The starting design was a 120-residue nanobody (VHH), modelled against a GreA/GreB family elongation factor from Mycobacterium paragordonae.

Target sequence: MDYDAEPVATAGMLVTIRYDDSGETETFVLGRRFGKHTDLPVYSTLSPVGRAILGARPGERRIAMIPHDTRPMPVTLLSAEPFADRAGHQVPS

Starting nanobody: QVQLQESGGGLVQPGGSLRLSCAASGSTSRIYAAGWYRQDPGKGRELVALIDRFGSTEYAGSVKGRFTISRDNAKNTVYLEMSSLKPEDTAVYYCNAKRQTNTGTQEDFWGQGTQVTVSS

In silico complex, binder last:
């Protein structure tokens, strides 16, 4: 078991990807927004990027496919870490 | 900065329809989501509908099946088609755009609001 490696991208993680065609990066929470209070983008595991990076380790390149668009969108997972949504210093409403 | 201009609100009878528009201008390149919130007097703003950069949509349960959000990227405009309107939909509707800076900081931009009134 290689537990000292960076964790794989799974639901509940804070992830950073690079859109390889443009070089632009984005940091988002992988998962659903229900009950979450965060000032970050949230993309589900069923979104184009979420489906693509699910189970990836940092450094892995994946192909995201946008609905109704056949052009591949290559992305690279740069980092994944557990997201501590302590909007818990706030009660969700 | 991002400037948002809403239009399309008004007075409508129950069961009626309205289309809201929100045109964005300024530094729009890093907007990852845009949509609509609404606010009753004396209450906080609640999400109505959101569309992300991939075209995925999210709706409040109270409007699902009656409201449709869409986007025209060429015009930098987001639309909310509202049908089967109910008195409970009466509110000020605010356009919202969400941007992430190149350092990962989130920014929310808001329009001035447009009134929707549903009454018999």
């Amino acid at each position: 078991m290689d537990y000292d490696a960076e964790p794989v991208a799974t639901a509940g993680m804070l992830v950073t990807i690079r859109y390889d065609d443009s070089g632009e990066t984005e940091t988002f929470v992988l998962g659903r927004r229900f009950g979450k209070h965060t000032d970050l983008p949230v993309y589900s595991t069923l979104s184009p990027v979420g489906r693509a990076i699910l189970g990836a380790r940092p450094g892995e390149r994946r192909i995201a496919m946008i609905p109704h668009d056949t052009r591949p969108m290559p992305v690279t997972l740069l980092s994944a870490e557990p997201f501590a949504d302590r909007a818990g210093h706030q009660v969700p409403s | 900065q991002v400037q948002l201009q809403e239009s399309g609100g008004g007075l409508v009878q129950p069961g009626g329809s309205l289309r809201l528009s929100c045109a964005a201008s300024g530094s729009t390149s890093r907007i990852y989501a845009a949509g609509w919130y609404r606010q009753d007097p004396g209450k906080g703003r609640e999400l109505v509908a959101l569309i992300d950069r991939f075209g995925s949509t999210e709706y409040a349960g109270s409007v699902k099946g009656r409201f449709t959000i869409s986007r025209d990227n060429a015009k930098n405009t987001v639309y909310l088609e509202m049908s089967s309107l109910k008195p409970e939909d009466t509110a000020v509707y605010y356009c919202n755009a969400k941007r992430q800076t190149n350092t990962g900081t989130q920014e929310d931009f808001w329009g001035q609001g447009t009134q929707v009134t549903v009454s018999s």

All structures and binding effects here were computed, not measured. Numbering is sequential along each chain and follows no antibody scheme.

All three CDR loops touched the target. In CDR2, Phe54 lay against target Tyr43, Pro48, Val49 and Ile66. Binder Asp52 and Arg53 also leaned on Tyr43, while Arg53 and Glu58 formed salt bridges with target Glu26 and Arg33, respectively. In CDR1, Arg30 paired with target Glu24 and hydrogen-bonded to the Thr25 backbone, and Tyr32 rested on target Pro41. In CDR3, Gln100 touched target Pro41 and hydrogen-bonded to the Thr27 backbone, while Gln106 lay against target Asp39 and Leu40.

## Mutant 1: F54R

With F54R introduced, predicted binding was far looser than that of the starting design. No reliable pose emerged, so the new contacts were unknown. Binder Phe54 had covered a largely hydrophobic patch, where burying a charged arginine would probably be costly.

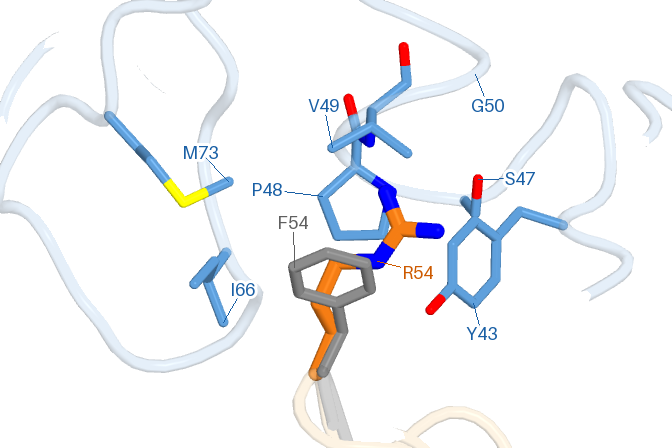
F54R laid onto the earlier pose near target Tyr43, Pro48, Val49 and Ile66, with the old side chain gray, the new one orange and target residues blue. Throughout, dashed lines are the polar contacts of just the one model drawn; some don't hold up in repeat predictions, and the text doesn't count them.

## Mutant 2: R53K and F54Q

Together, R53K and F54Q severely compromised predicted affinity, and the complex could not be modelled with confidence. Lysine kept the charge that had paired with target Glu26 but offered fewer hydrogen bonds, while glutamine replaced a hydrophobic ring with a polar amide. Either could have been responsible.

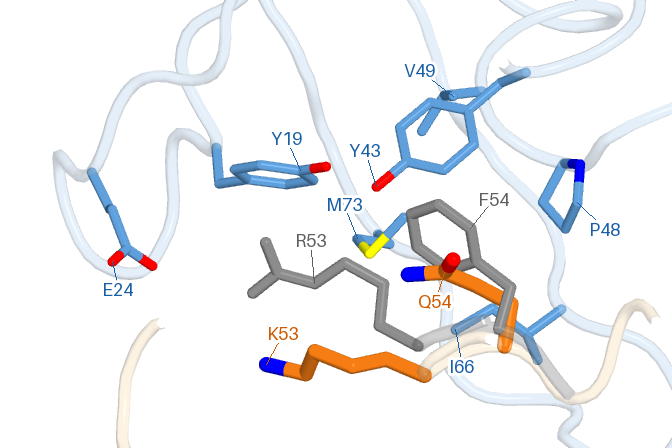
R53K and F54Q laid onto the earlier pose, near target Tyr19, Tyr43, Pro48 and Val49.

## Mutant 3: D52S

Computed binding after D52S was far worse than that of the starting design. Binder Asp52 had rested on target Tyr43, and the smaller serine may have supported that contact or the loop less well. Without a dependable pose, the cause remained unclear.

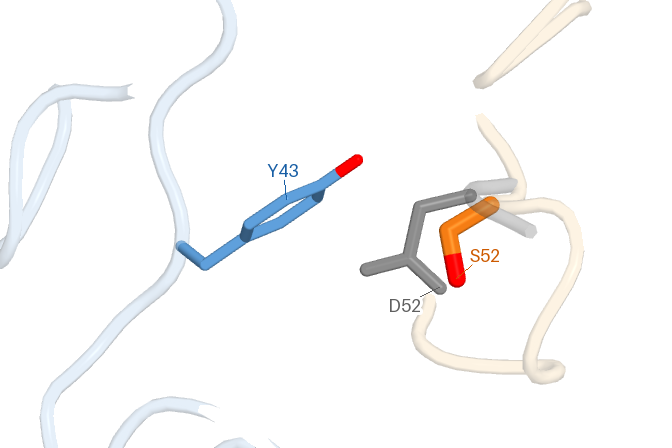
D52S laid onto the earlier pose beside target Tyr43.

## Mutant 4: S56D and K98R

The predicted effect of S56D with K98R was improved target engagement, making this the best design so far, and both were carried forward. Neither original residue had held a steady contact. Binder Asp56 only grazed target Ser47, while Arg98 lay against target His89, despite coming near the like-charged target Arg33.

The nanobody framework also met the target's C-terminal tail, with binder Tyr37 on Val91 and binder Arg45 on Val91 and Pro92. The broader interface may have outweighed the repulsion, though neither mutation could be credited alone.

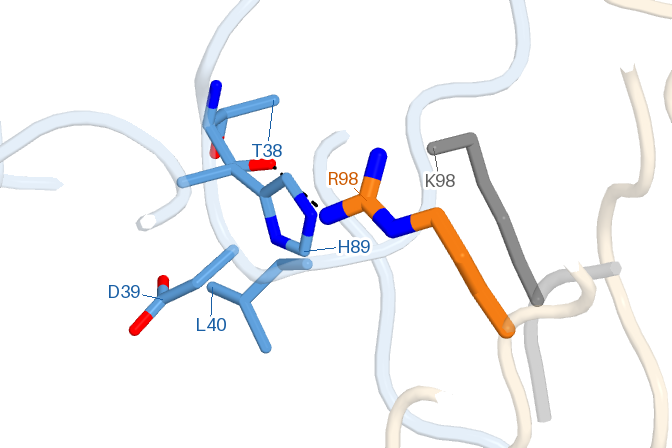
K98R with target Thr38, Asp39, Leu40 and His89.

## Mutant 5: R53F and Q106L

The binder was altered by R53F and Q106L, and its modelled grip loosened greatly relative to the best design so far. No convincing pose remained. Phenylalanine could not reproduce binder Arg53's salt bridge to target Glu26, and leucine removed a polar group beside target Asp39. Both were plausible costs.

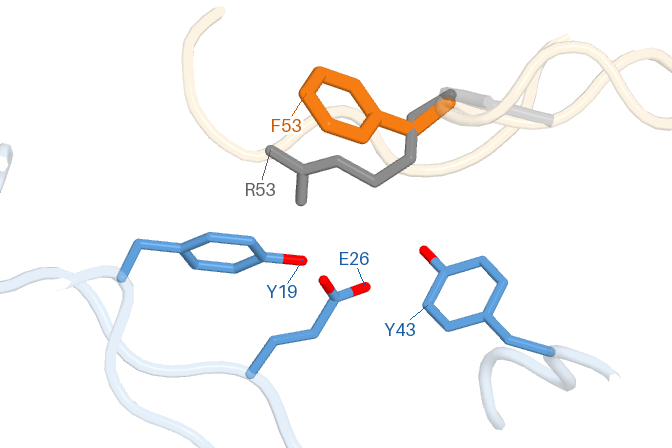
R53F laid onto the earlier pose, near target Tyr19, Glu26 and Tyr43.

## Mutant 6: F54M

Introducing F54M gave far looser predicted binding, with no trustworthy pose. Methionine is hydrophobic but flexible, so greasiness alone seemed insufficient. Target Tyr43, Pro48 and Val49 probably favored the flat, rigid face of an aromatic ring.

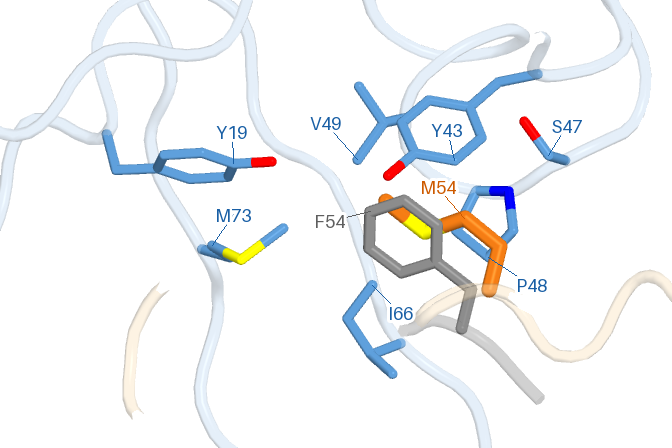
F54M among target Tyr43, Pro48, Val49, Ile66 and Met73.

## Mutant 7: Y32S

The Y32S mutation sharply reduced computed affinity and left the binder's placement uncertain. Binder Tyr32 had covered target Leu40 and Pro41, and serine was probably too short to fill that space.

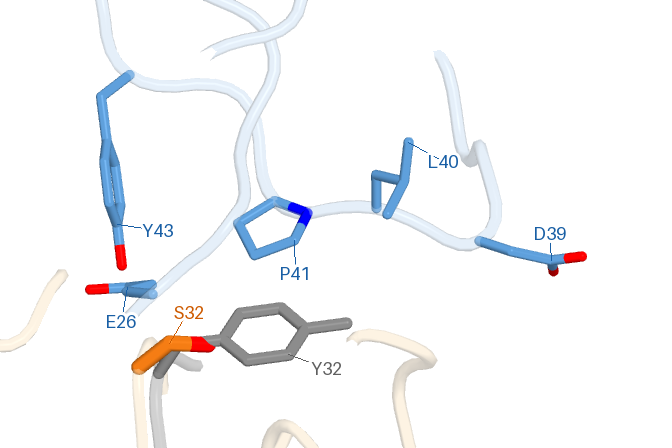
Y32S near target Leu40, Pro41 and Tyr43.

## Mutant 8: Y32R

Predicted binding after Y32R was far worse than that of the best design so far, again without a reliable pose. Arginine had the reach that serine lacked, which suggested that ring shape mattered against target Leu40 and Pro41.

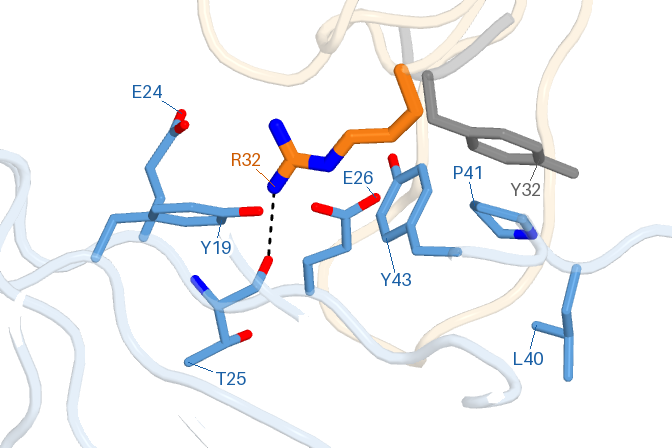
Y32R near target Glu26, Leu40, Pro41 and Tyr43.

## Mutant 9: Q100L and Q106W

The modelled effect of Q100L with Q106W was greatly reduced engagement. Leucine's side chain could not hydrogen-bond to the target Thr27 backbone, and tryptophan may have crowded target Asp39 and Leu40. With paired mutations and no credible pose, the effects could not be separated.

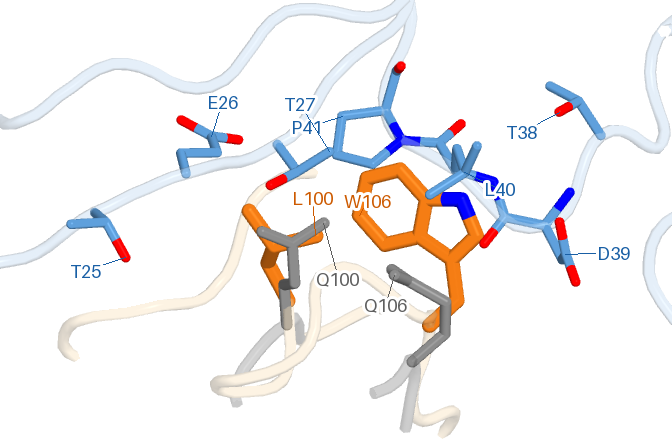
Q100L and Q106W laid onto the earlier pose, near target Thr27, Asp39, Leu40 and Pro41.

## Mutant 10: R30L

Altering the binder by R30L loosened its predicted grip. Leucine still touched target Glu24, but the salt bridge and the hydrogen bond to the target Thr25 backbone were gone, as were the framework contacts with target Val91 and Pro92. A nonpolar side chain apparently offered little to this acidic edge.

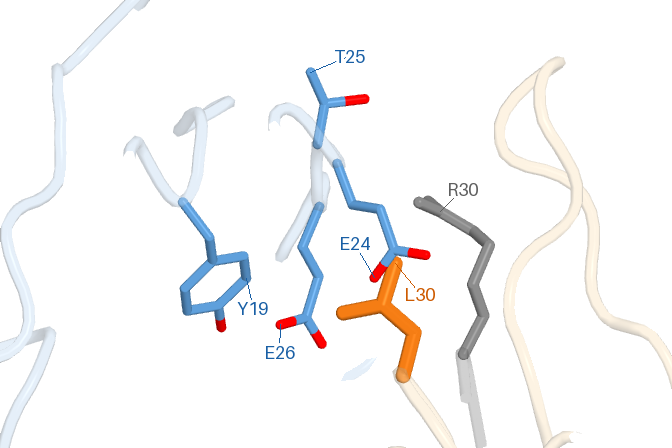
R30L beside target Glu24, Thr25 and Glu26.

## Mutant 11: Q100R

With Q100R introduced, binding was expected to be far looser, and no pose could be trusted. Binder Gln100 had hydrogen-bonded to the target Thr27 backbone, and the longer arginine probably could not fit that geometry.

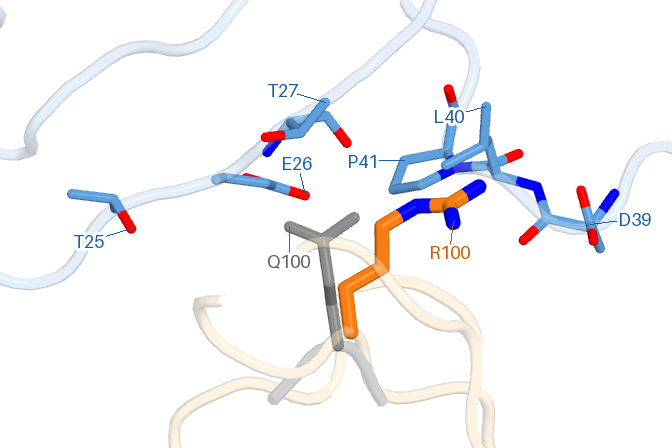
Q100R laid onto the earlier pose, near target Glu26, Thr27 and Pro41.

## Mutant 12: S29H

The S29H mutation compromised predicted affinity. Both serine and histidine merely brushed target Glu24, so the local contacts did not explain it. Farther away, binder Arg45 lost target Pro92, and binder Asp108 lost its hydrogen bond and packing with target His89, suggesting an indirect effect.

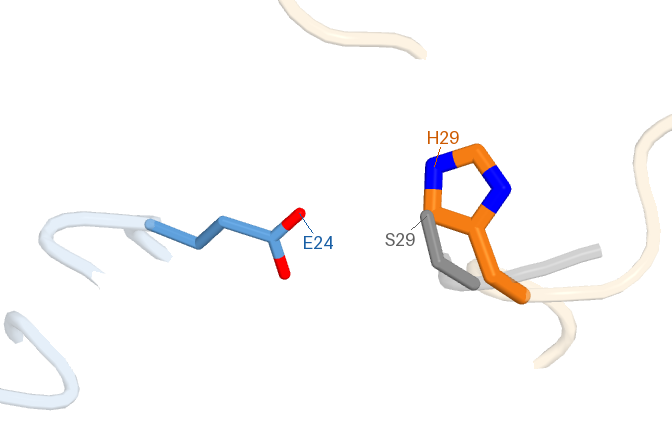
S29H beside target Glu24.

## Mutant 13: Q100N

Computed binding after Q100N was better than that of the best design so far, and the mutation was kept. Binder Asn100 retained the hydrogen bond to the target Thr27 backbone, added one to Glu26 and rested on Pro41. The shorter amide seemed to suit this strand better.

The pose also shifted. Binder Tyr32 traded its packing against target Leu40 for Tyr43 and a hydrogen bond to the Val42 backbone, and binder Arg53 gained a hydrogen bond to target Tyr19. Binder Arg30 lost its salt bridge and backbone hydrogen bond, which appeared dispensable in this arrangement.

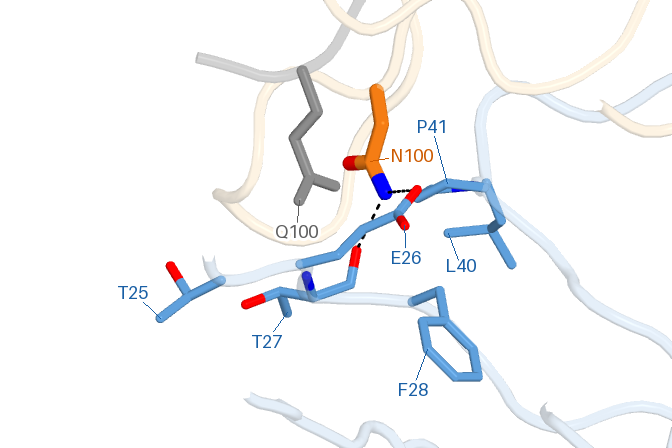
Q100N with target Glu26, Thr27, Phe28 and Pro41.

## Mutant 14: R53Q and N100R

The predicted effect of R53Q with N100R was a large drop in engagement, leaving no dependable pose. Both original residues had held target Glu26. Glutamine removed the salt bridge's positive charge, and arginine had already fared badly at binder position 100, so either mutation might have sufficed.

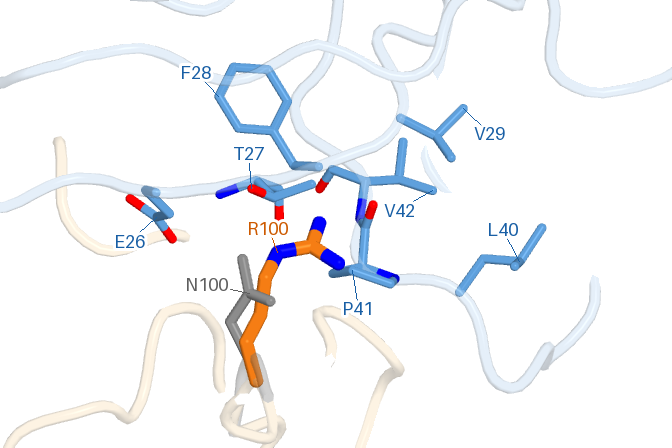
N100R laid onto the earlier pose, near target Glu26, Thr27 and Pro41.

## Mutant 15: E58D

The binder was altered by E58D, and its modelled grip tightened, so this mutation was also carried forward. Binder Asp58 kept the salt bridge to target Arg33 and lay against Gly35, giving up glutamate's packing on Arg33 and Phe34 and its hydrogen bond to the Phe34 backbone.

Binder Asp56 now met target Phe34 and hydrogen-bonded to Ser44, so the shorter acid may have let CDR2 settle closer. Binder Arg53 exchanged hydrogen bonds with target Tyr19 and Tyr43 for packing on Tyr43, and binder Tyr32 lost its bond to target Val42.

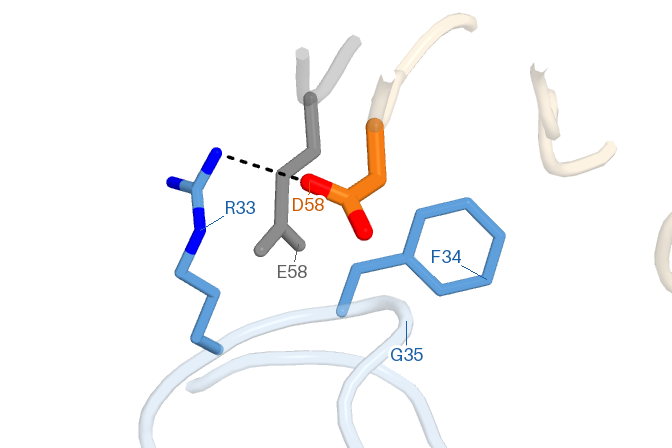
E58D with target Arg33, Phe34 and Gly35.

## Mutant 16: Y32H and Q106V

Introducing Y32H and Q106V gave far looser predicted binding. Binder Tyr32 had hydrogen-bonded to the target Leu40 backbone and covered Pro41 and Tyr43, whereas histidine only skimmed target Glu26 and Tyr43. Binder Val106 touched target Asp39 and Pro41 but lacked glutamine's hydrogen bonds to the Thr38 and Leu40 backbone. Both mutations probably weakened the hold on this loop.

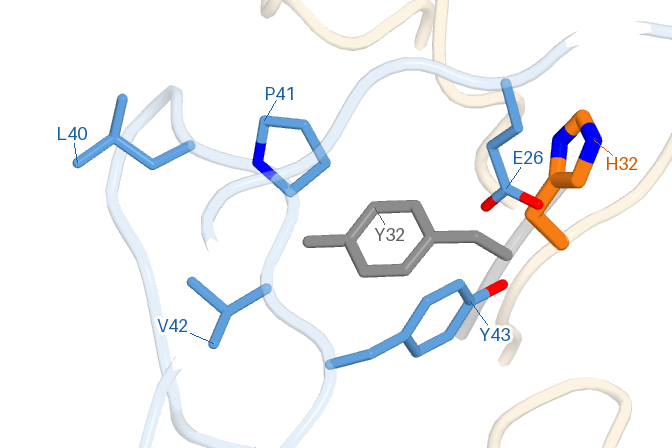
Y32H near target Glu26, Leu40, Pro41 and Tyr43.

## Mutant 17: D52S

The D52S mutation left predicted affinity about the same and was not kept. Like aspartate, serine lay against target Phe34 and Tyr43, while binder Asp56 swapped its hydrogen bond to target Ser44 for contact with Ser47. The same mutation had been very damaging in the starting design, so the intervening changes may have made CDR2 less reliant on Asp52.

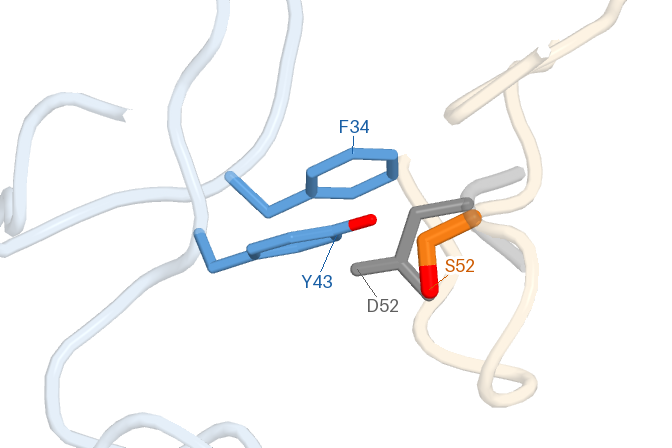
D52S with target Phe34 and Tyr43.

## Mutant 18: T57L

Computed binding after T57L was on par with that of the best design so far, and threonine stayed. Either side chain made only glancing contact with target Phe34, so leucine probably had little to bury itself against.

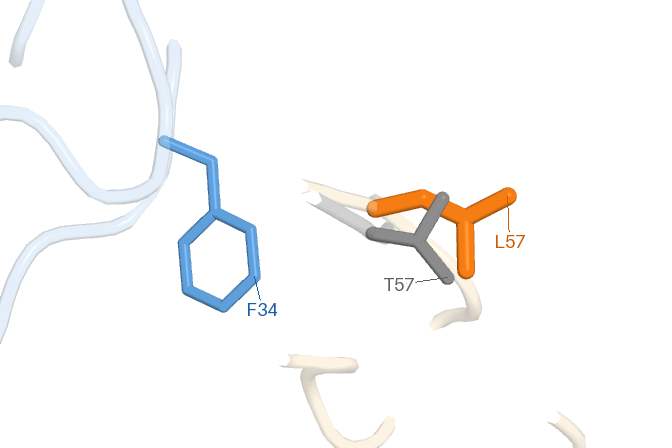
T57L beside target Phe34.

## The final design and the target's preferences

The best design overall was mutant 15, carrying S56D, E58D, K98R and Q100N. It was predicted to bind far better than the start, with moderate confidence in the modelled interface.

Final nanobody: QVQLQESGGGLVQPGGSLRLSCAASGSTSRIYAAGWYRQDPGKGRELVALIDRFGDTDYAGSVKGRFTISRDNAKNTVYLEMSSLKPEDTAVYYCNARRNTNTGTQEDFWGQGTQVTVSS

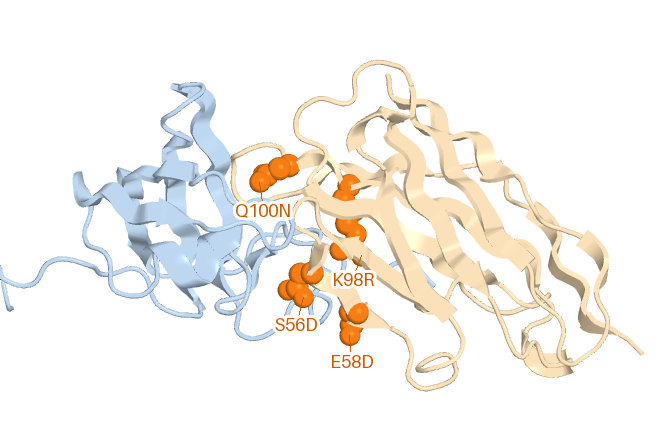
The final complex, with the target pale blue, the binder pale orange and side chains that differ from the start as orange spheres.

The predictions favored aromatic rings at two binder positions: Phe54 on the hydrophobic patch around target Tyr43, Pro48, Val49 and Ile66, and Tyr32 over target Pro41 and Tyr43. Around these, they favored complementary charges, with binder Arg53 facing target Glu26 and the short Asp58 facing target Arg33. Amides suited the exposed target backbone, with binder Asn100 at Thr27 and binder Gln106 at Thr38 and Leu40. Binder Asp56 and Arg98 helped as a pair, ending up against target Phe34 and Ser44, and target Thr38, respectively. The case for binder Arg53 and Gln106 was less direct, since neither was mutated alone.

The predictions argued against nonaromatic replacements at binder positions 32 and 54, arginine at 100, and trading salt bridges or backbone hydrogen bonds for hydrophobic bulk. At positions 58 and 100, they favored keeping the same functional group on a side chain one carbon shorter.